User: The target is the bacterial small ribosomal subunit protein bS20: MAKRIKSGLKRRRQNEVRRNRNRAVRTRVRNAIKVLRAAITSGDAGQVKELLPRTVSVIEGGVRKGVFQRNTASRYKSRLTVQANAVLQPKQS

The starting nanobody, numbered sequentially along its chain, is: QVQLVETGGGLVQPGGSLRLSCTASGFTDSIDIMTWYRQAPGKQRELVAVIFTSDGETNYTDSVRGRFTISRDNTKNMVYLQMNSLKPEDTAVYYCNVNANSSWGQGTQVTVSS

Structure prediction before any mutation:
Amino acid sequence: MAKRIKSGLKRRRQNEVRRNRNRAVRTRVRNAIKVLRAAITSGDAGQVKELLPRTVSVIEGGVRKGVFQRNTASRYKSRLTVQANAVLQPKQS
Amino acid sequence: QVQLVETGGGLVQPGGSLRLSCTASGFTDSIDIMTWYRQAPGKQRELVAVIFTSDGETNYTDSVRGRFTISRDNTKNMVYLQMNSLKPEDTAVYYCNVNANSSWGQGTQVTVSS
Repeated sequence: MAKRIKSGLKRRRQNEVRRNRNRAVRTRVRNAIKVLRAAITSGDAGQVKELLPRTVSVIEGGVRKGVFQRNTASRYKSRLTVQANAVLQPKQS
Repeated sequence: QVQLVETGGGLVQPGGSLRLSCTASGFTDSIDIMTWYRQAPGKQRELVAVIFTSDGETNYTDSVRGRFTISRDNTKNMVYLQMNSLKPEDTAVYYCNVNANSSWGQGTQVTVSS
């Protein structure tokens, strides 16, 4: 009887902690993307070169923590890499 | 709600130094990324320096690399920008930001002129 009540309270607290952590992970990913995009908009190749791998690592952390599906993370990484490469490797023709 | 206060700007001669400070308050989430931007008259705001709070790693725009140093005080949610070997092209209003927040402070004016 006391175990079940305690287990229910523990499960509710664990769910709240997980929800709060998941929101913080999503926010951290969004913040990293915003900073990278600011560097891309400025056309700063040196900063983009350093920020891109860091931003990808943050997104992958969200997948490991179960916050993002792998397919969603792959879309973010693909779009950001294309945008970053436009600055890092301007079209050669 | 989110408040960013930049201080430490001023008028200096080329080759001079300034140290900018930023106090960040009003955040509900942990601070992950602290940044400095600048905006010269008639130009878009550009990213100058980044520091990540998890490991202290830093990044800089090419034009300031080796001259500017971003740092933070973990205990006070403060970020600093040490600017050495200042050039006239560094003249701008400097803004800090935290977690790429959409609200901006008033900024602090840096003027490098002979």

All structures and binding effects here are computed predictions, not experimental findings.

What does N99S do as a first step?

Advisor: N99S comes out ahead in the prediction and becomes the working design. In CDR3, Asn99 rests against the target's Asn31, which the shorter serine only grazes. The binder's Asp32 and Ala100 now pack against Asn31, so the smaller side chain may let its neighbors settle closer. The backbone of framework Leu47 also gains a hydrogen bond to the target's Gln47.

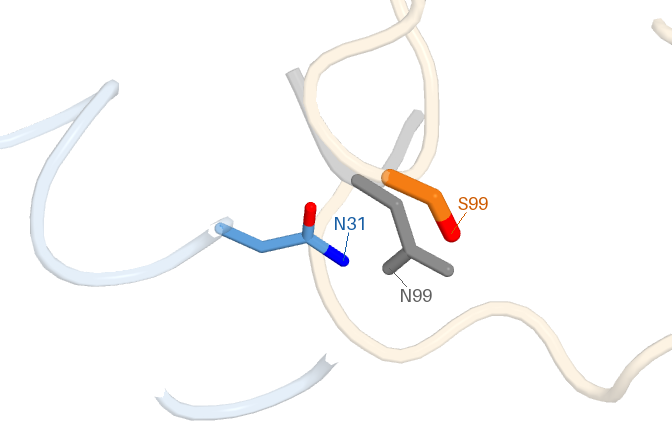
N99S beside the target's Asn31, with the old side chain gray, the new one orange and target residues blue. Only one of the repeated predictions is pictured each time, with dashes for its possible hydrogen bonds; a bond that most other predictions lack is treated as absent in the text.

User: What about D32S in CDR1?

Advisor: D32S is predicted to bind far worse. Asp32 lies against the target's Arg28 and Asn31, hydrogen bonding to the latter, while the serine variant has no reliable docked position. Losing a negative charge beside an arginine is a plausible cause.

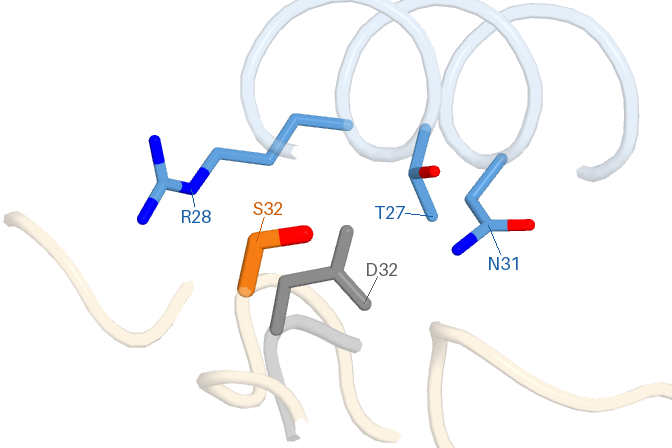
D32S with the target's Thr27, Arg28 and Asn31.

User: And D32E together with V50R?

Advisor: This pair falls far behind in the prediction, with no dependable binding mode. Glutamate keeps Asp32's charge but reaches farther. In CDR2, a long, charged arginine replaces the valine that touches the target's hydrophobic Val35. Either could spoil the fit.

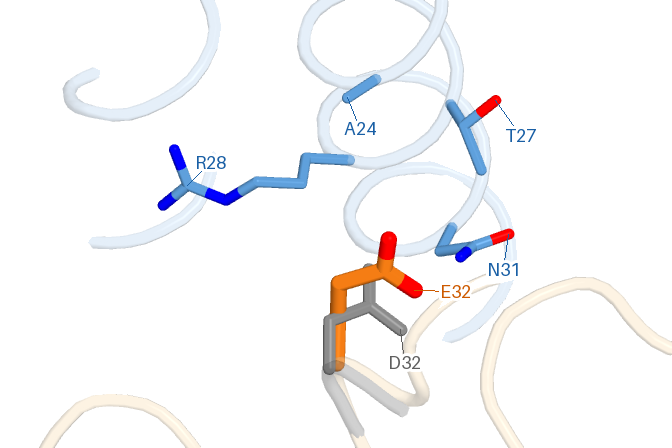
D32E laid onto the working design's pose, near the target's Arg28 and Asn31.

User: How do T58R and N59G fare in CDR2?

Advisor: They are predicted to bind much worse, and the nanobody shifts on the target. Thr58 has no stable contact, and arginine there only brushes the target's Glu50. Asn59 packs against Glu50 and hydrogen bonds to the backbone of the target's Gln47, whereas glycine keeps only a faint touch on Glu50. The binder's Asp32 also stops packing against Asn31.

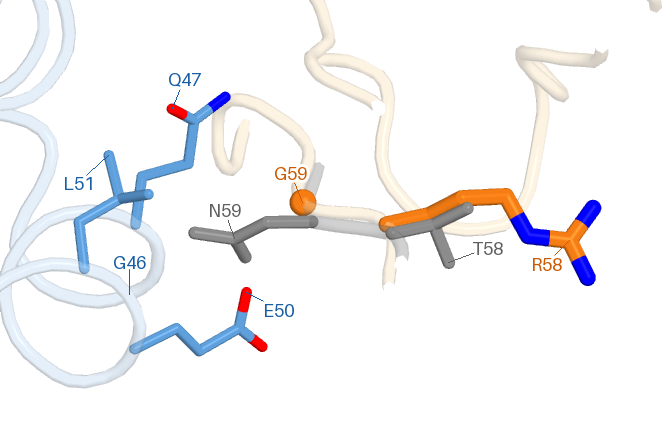
T58R and N59G near the target's Gln47, Glu50 and Leu51.

User: What happens with D32G and N59Y?

Advisor: The variant comes out far behind, and the prediction cannot place it with confidence. Glycine removes the side chain facing the target's Arg28 and Asn31, while tyrosine replaces the amide bonded to the target's Gln47 backbone. Since changing Asp32 alone is already costly, this says little about a ring at 59.

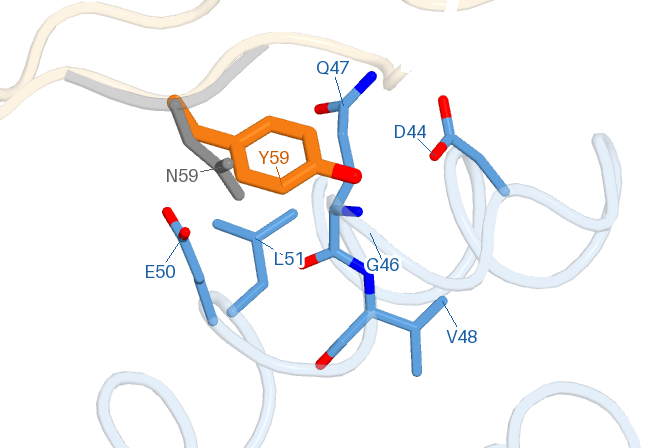
N59Y laid onto the working design's pose, near the target's Gln47, Glu50 and Leu51.

User: And I33M by itself?

Advisor: Predicted binding is far worse with I33M. Ile33 in CDR1 sits against the target's Asn31, Ala32 and Val35, but with methionine no convincing complex forms. A longer, more flexible chain may fit poorly so close to the helix.

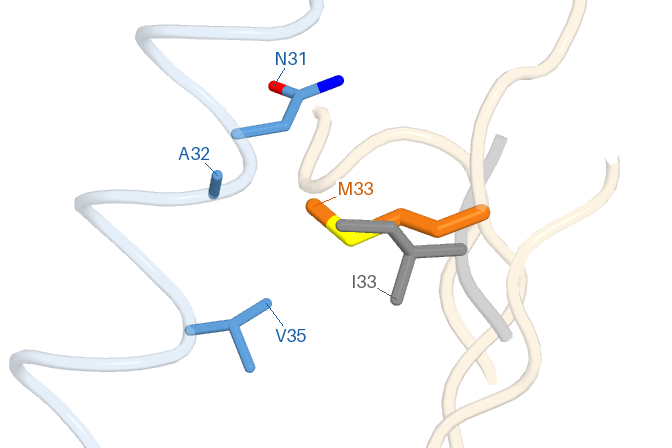
I33M with the target's Asn31, Ala32 and Val35.

User: What do F52Y and D55E do?

Advisor: Together they land far behind in the prediction, with the docking left uncertain. In CDR2, Phe52 packs against the target's Leu51 and Arg54, and Asp55 forms a salt bridge with Arg54. Both mutations are conservative, adding a hydroxyl and a methylene, and the contacts do not show which is responsible.

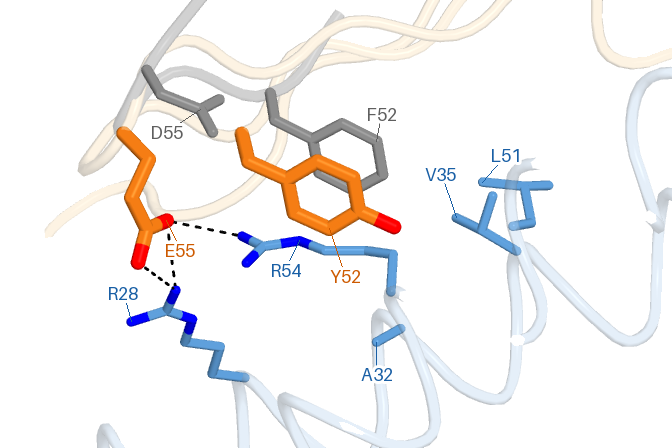
F52Y and D55E near the target's Leu51 and Arg54.

User: How about A100Y in CDR3?

Advisor: A100Y is predicted to bind much worse. The small Ala100 nestles against the target's Asn31 and Lys34, and the tyrosine variant finds no settled position. Its large, rigid ring may not have room there.

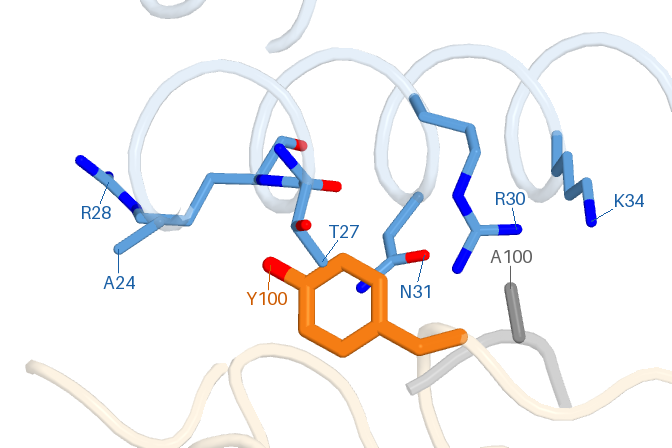
A100Y laid onto the working design's pose, near the target's Asn31 and Lys34.

User: What about I33L with S99D?

Advisor: The prediction puts this pair far behind. Asp99 makes a hydrogen bond to the target's Asn31, which serine only grazes, and Leu33 keeps isoleucine's contacts with Asn31 and Val35 but loses Ala32. The nanobody shifts, giving up Asp32's packing on Asn31 and the Leu47 backbone bond to the target's Gln47. One new hydrogen bond apparently cannot offset the rearrangement.

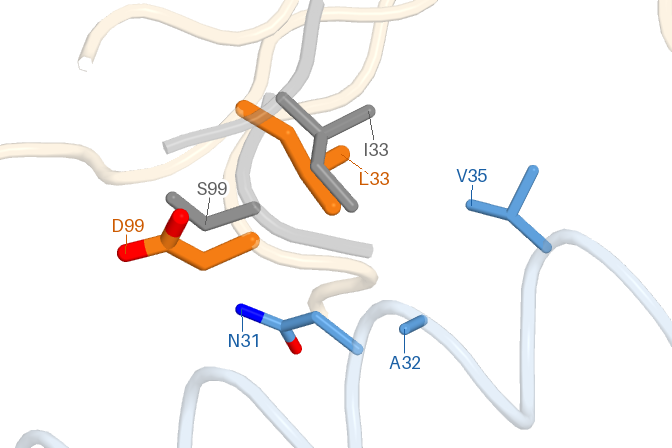
I33L and S99D with the target's Asn31, Ala32 and Val35.

User: And D32Q with N59Q?

Advisor: These are predicted to bind far worse, with no trustworthy placement. Gln32 lacks aspartate's charge beside the target's Arg28, and Gln59 lengthens the amide that bonds to the target's Gln47 backbone. Both can still form hydrogen bonds, but perhaps not at the same distances.

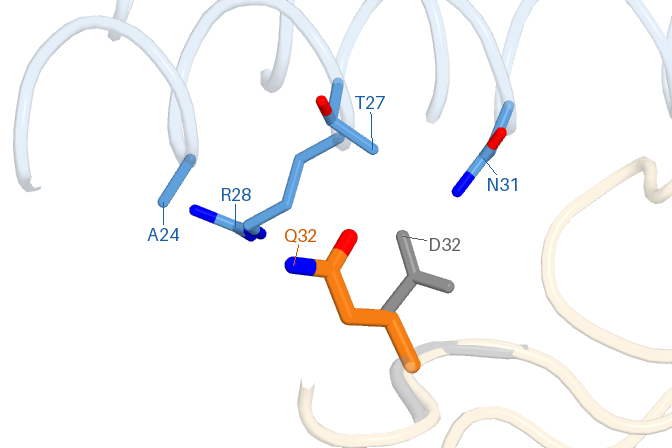
D32Q laid onto the working design's pose, near the target's Arg28 and Asn31.

User: What is the effect of D55W and E57Y?

Advisor: The variant comes out far behind in the prediction and has no well-defined pose. Asp55 and Glu57 in CDR2 each form a salt bridge with the target's Arg54. Aromatic rings can stack on arginine, but removing both charges while adding so much bulk may be too disruptive.

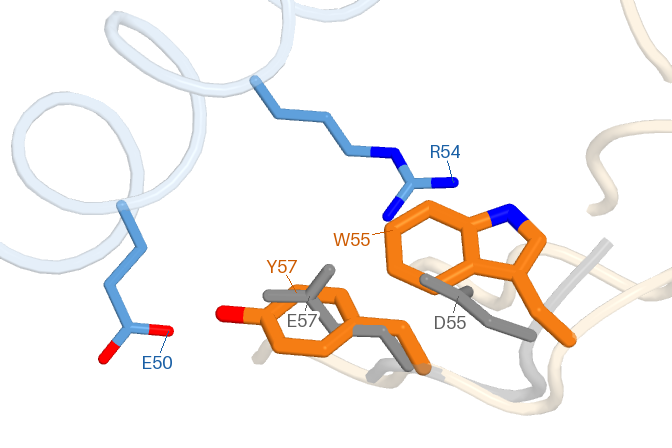
D55W and E57Y laid onto the working design's pose, near the target's Glu50 and Arg54.

User: How does T58Y do?

Advisor: It is predicted to bind much worse, although neither threonine nor tyrosine holds a steady target contact. Elsewhere, the binder's Val48 gains a backbone hydrogen bond to the target's Gln47, but Asp32 loses its packing on the target's Arg28, and framework Arg65 loses its salt bridge to the target's Glu50. The effect seems indirect.

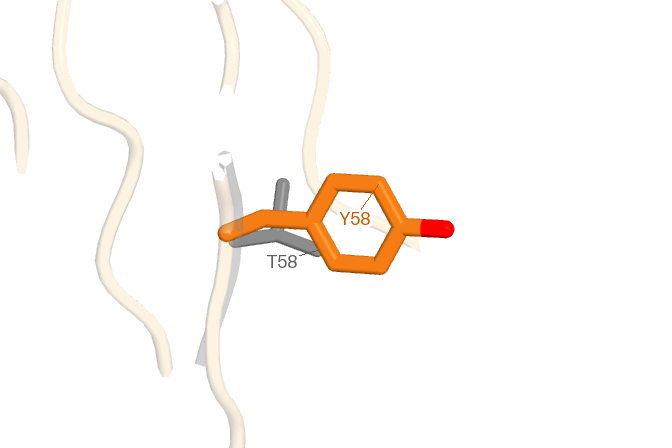
T58Y, with no target residue close enough to be drawn.

User: And V50I?

Advisor: V50I ends up far behind in the prediction. Isoleucine keeps valine's contact with the target's Val35 and adds Leu51, while the binder's Asn59 gains a hydrogen bond to Glu50. However, the binder's Leu47 and Ser54 lose hydrogen bonds to the target's Gln47 and Arg54, and Ala100 leaves Asn31. The extra carbon may wedge the surfaces apart.

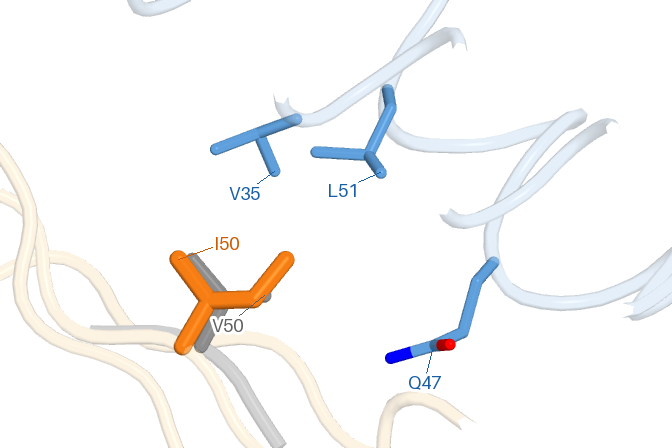
V50I with the target's Val35, Gln47 and Leu51.

User: What about I33P with N59F?

Advisor: This pair is predicted to bind better, and both mutations enter the working design. Phe59 trades asparagine's bond to the target's Gln47 backbone for packing across Glu50, Leu51 and Arg54, where a ring can cover leucine and the aliphatic stems of charged side chains.

Pro33 keeps only Asn31 of isoleucine's three partners, but may reshape CDR1. The binder's Asp29 and Ser30 now reach the target's Thr27, and Ser30's backbone hydrogen bonds to Asn31. Asp32 lets go of Asn31, and the Leu47 backbone bond is lost. Neither mutation can be credited alone.

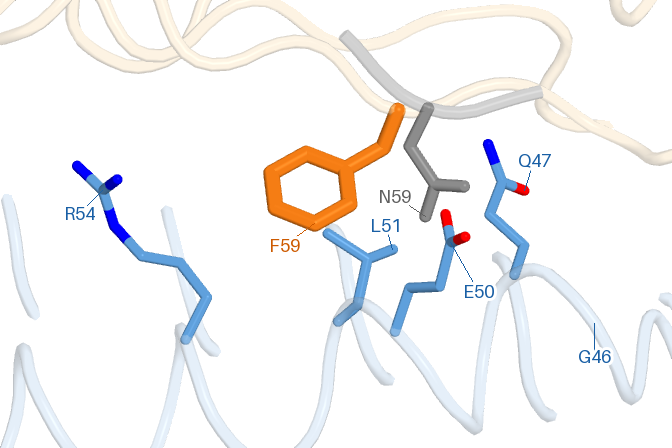
N59F near the target's Glu50, Leu51 and Arg54.

User: What do D55H and F59D do from there?

Advisor: They come out far behind in the prediction, without a credible docking. His55 gives up the salt bridge to the target's Arg54. Asp59 removes the ring covering Glu50, Leu51 and Arg54 and brings a negative charge near Glu50, which probably repels it.

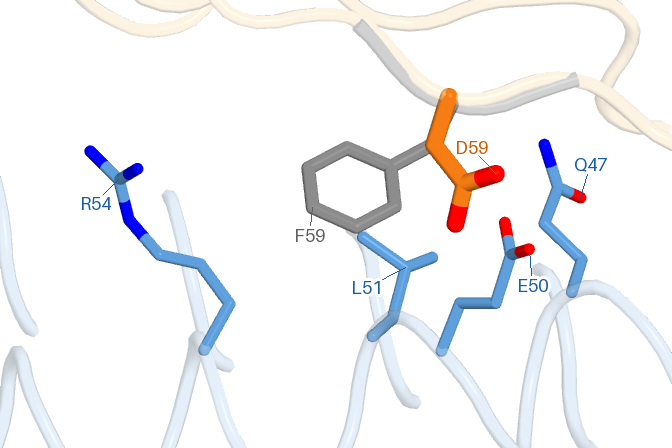
F59D laid onto the working design's pose, near the target's Glu50, Leu51 and Arg54.

User: And F52Y with D55I?

Advisor: Predicted binding is better, so both join the working design. Ile55 exchanges the salt bridge for packing against the target's Arg54, Ser57 and Val58, a patch with nonpolar surface that suits isoleucine. Tyr52 stays on Arg54 but leaves Leu51.

The binder's Thr58 backbone gains a hydrogen bond to Arg54, Asp29 gains one to Thr27, and Pro33 reaches Ala32. Some packing on the target's Val35 and Ala38 is lost. F52Y also appears in the unfavorable pair with D55E, which hints that position 55 matters, though the surrounding design differs too.

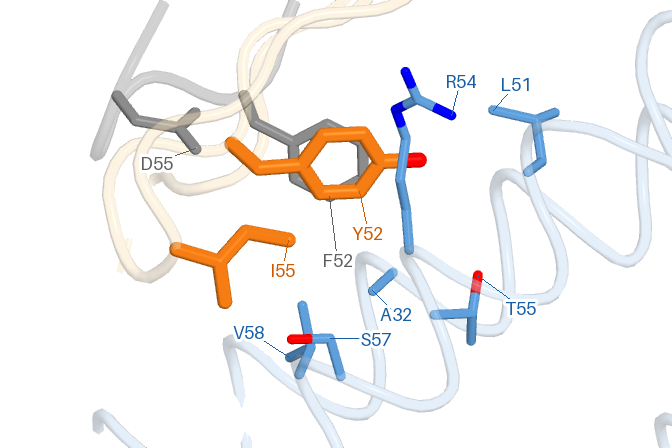
F52Y and D55I near the target's Arg54, Ser57 and Val58.

User: How do P33L and V50K fare?

Advisor: They are predicted to bind far worse, and no clear binding mode emerges. Leucine removes the backbone constraint of Pro33, which sits on the target's Asn31 and Ala32. Val50 only skims the target's Val35 and Leu51, but lysine would bring a charge to that hydrophobic patch.

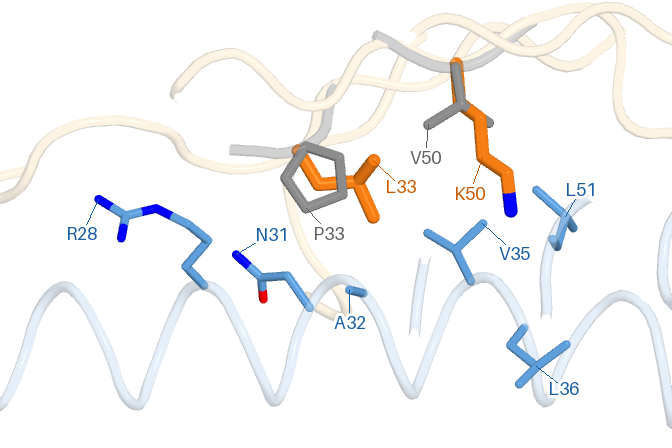
P33L and V50K laid onto the working design's pose, near the target's Asn31, Ala32, Val35 and Leu51.

User: What about D32E with P33I?

Advisor: This combination drops far behind in the prediction, its placement unresolved. Asp32 now forms a salt bridge with the target's Arg28, whose geometry the longer glutamate may disturb. Restoring isoleucine removes the proline against Asn31 and Ala32, and might undo the CDR1 arrangement.

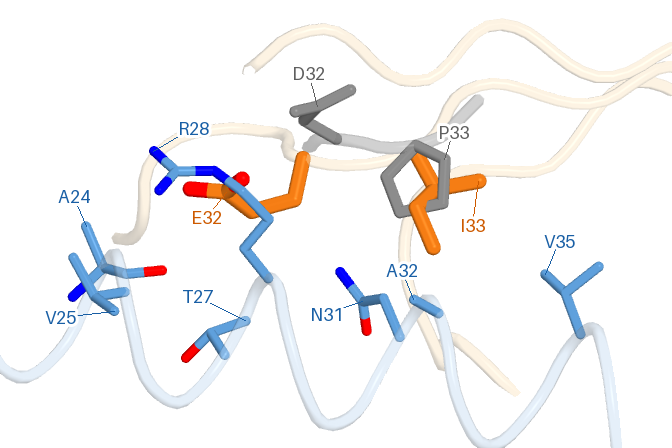
D32E and P33I laid onto the working design's pose, near the target's Arg28, Asn31 and Ala32.

User: And A100L with N101T?

Advisor: They come out about level in the prediction, and the working design stays as it is. Leu100, like alanine, only brushes the target's Lys34 and Ala38, while Thr101 loses asparagine's faint contact with Lys34. This part of CDR3 now seems peripheral.

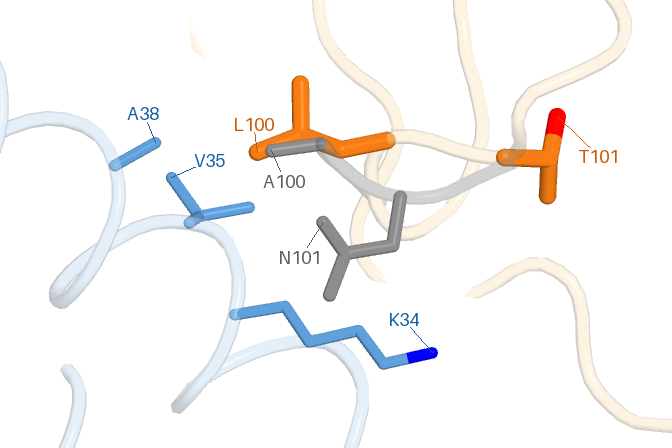
A100L and N101T near the target's Lys34, Val35 and Ala38.

User: Which design is best overall?

Advisor: The one carrying I33P, F52Y, D55I, N59F and N99S, which has a confidently modelled interface and is predicted to bind far better than the start: QVQLVETGGGLVQPGGSLRLSCTASGFTDSIDPMTWYRQAPGKQRELVAVIYTSIGETFYTDSVRGRFTISRDNTKNMVYLQMNSLKPEDTAVYYCNVSANSSWGQGTQVTVSS

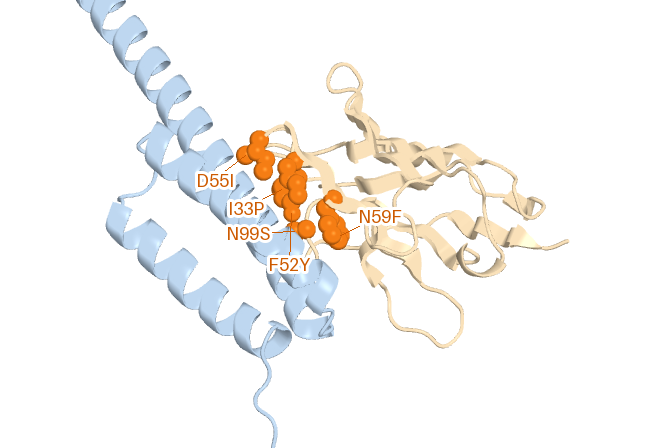
The final complex, with the target pale blue, the binder pale orange and the side chains that differ from the start as orange spheres.

User: What does this target want from a binder?

Advisor: The predictions favor gripping two helical stretches. On the first, the binder's Asp29 and Asp32 pair with the target's Arg23 and Arg28, while Ser30, Pro33 and Ser99 gather around Asn31. This side appears to want short acids and compact side chains.

On the second, the predictions favor aromatic and hydrophobic packing from the binder's Tyr52, Ile55 and Phe59 across the target's Glu50, Leu51, Arg54 and Val58, though these mutations arrive in pairs. The binder's Glu57 and Arg65 supply salt bridges to Arg54 and Glu50.

The predictions argue against replacing Asp32, enlarging Val50, or putting methionine at 33 or tyrosine at 58 or 100, and more tentatively against charge at 50 or 59. They favor new contacts that come with a good overall fit, since a local gain can cost more elsewhere.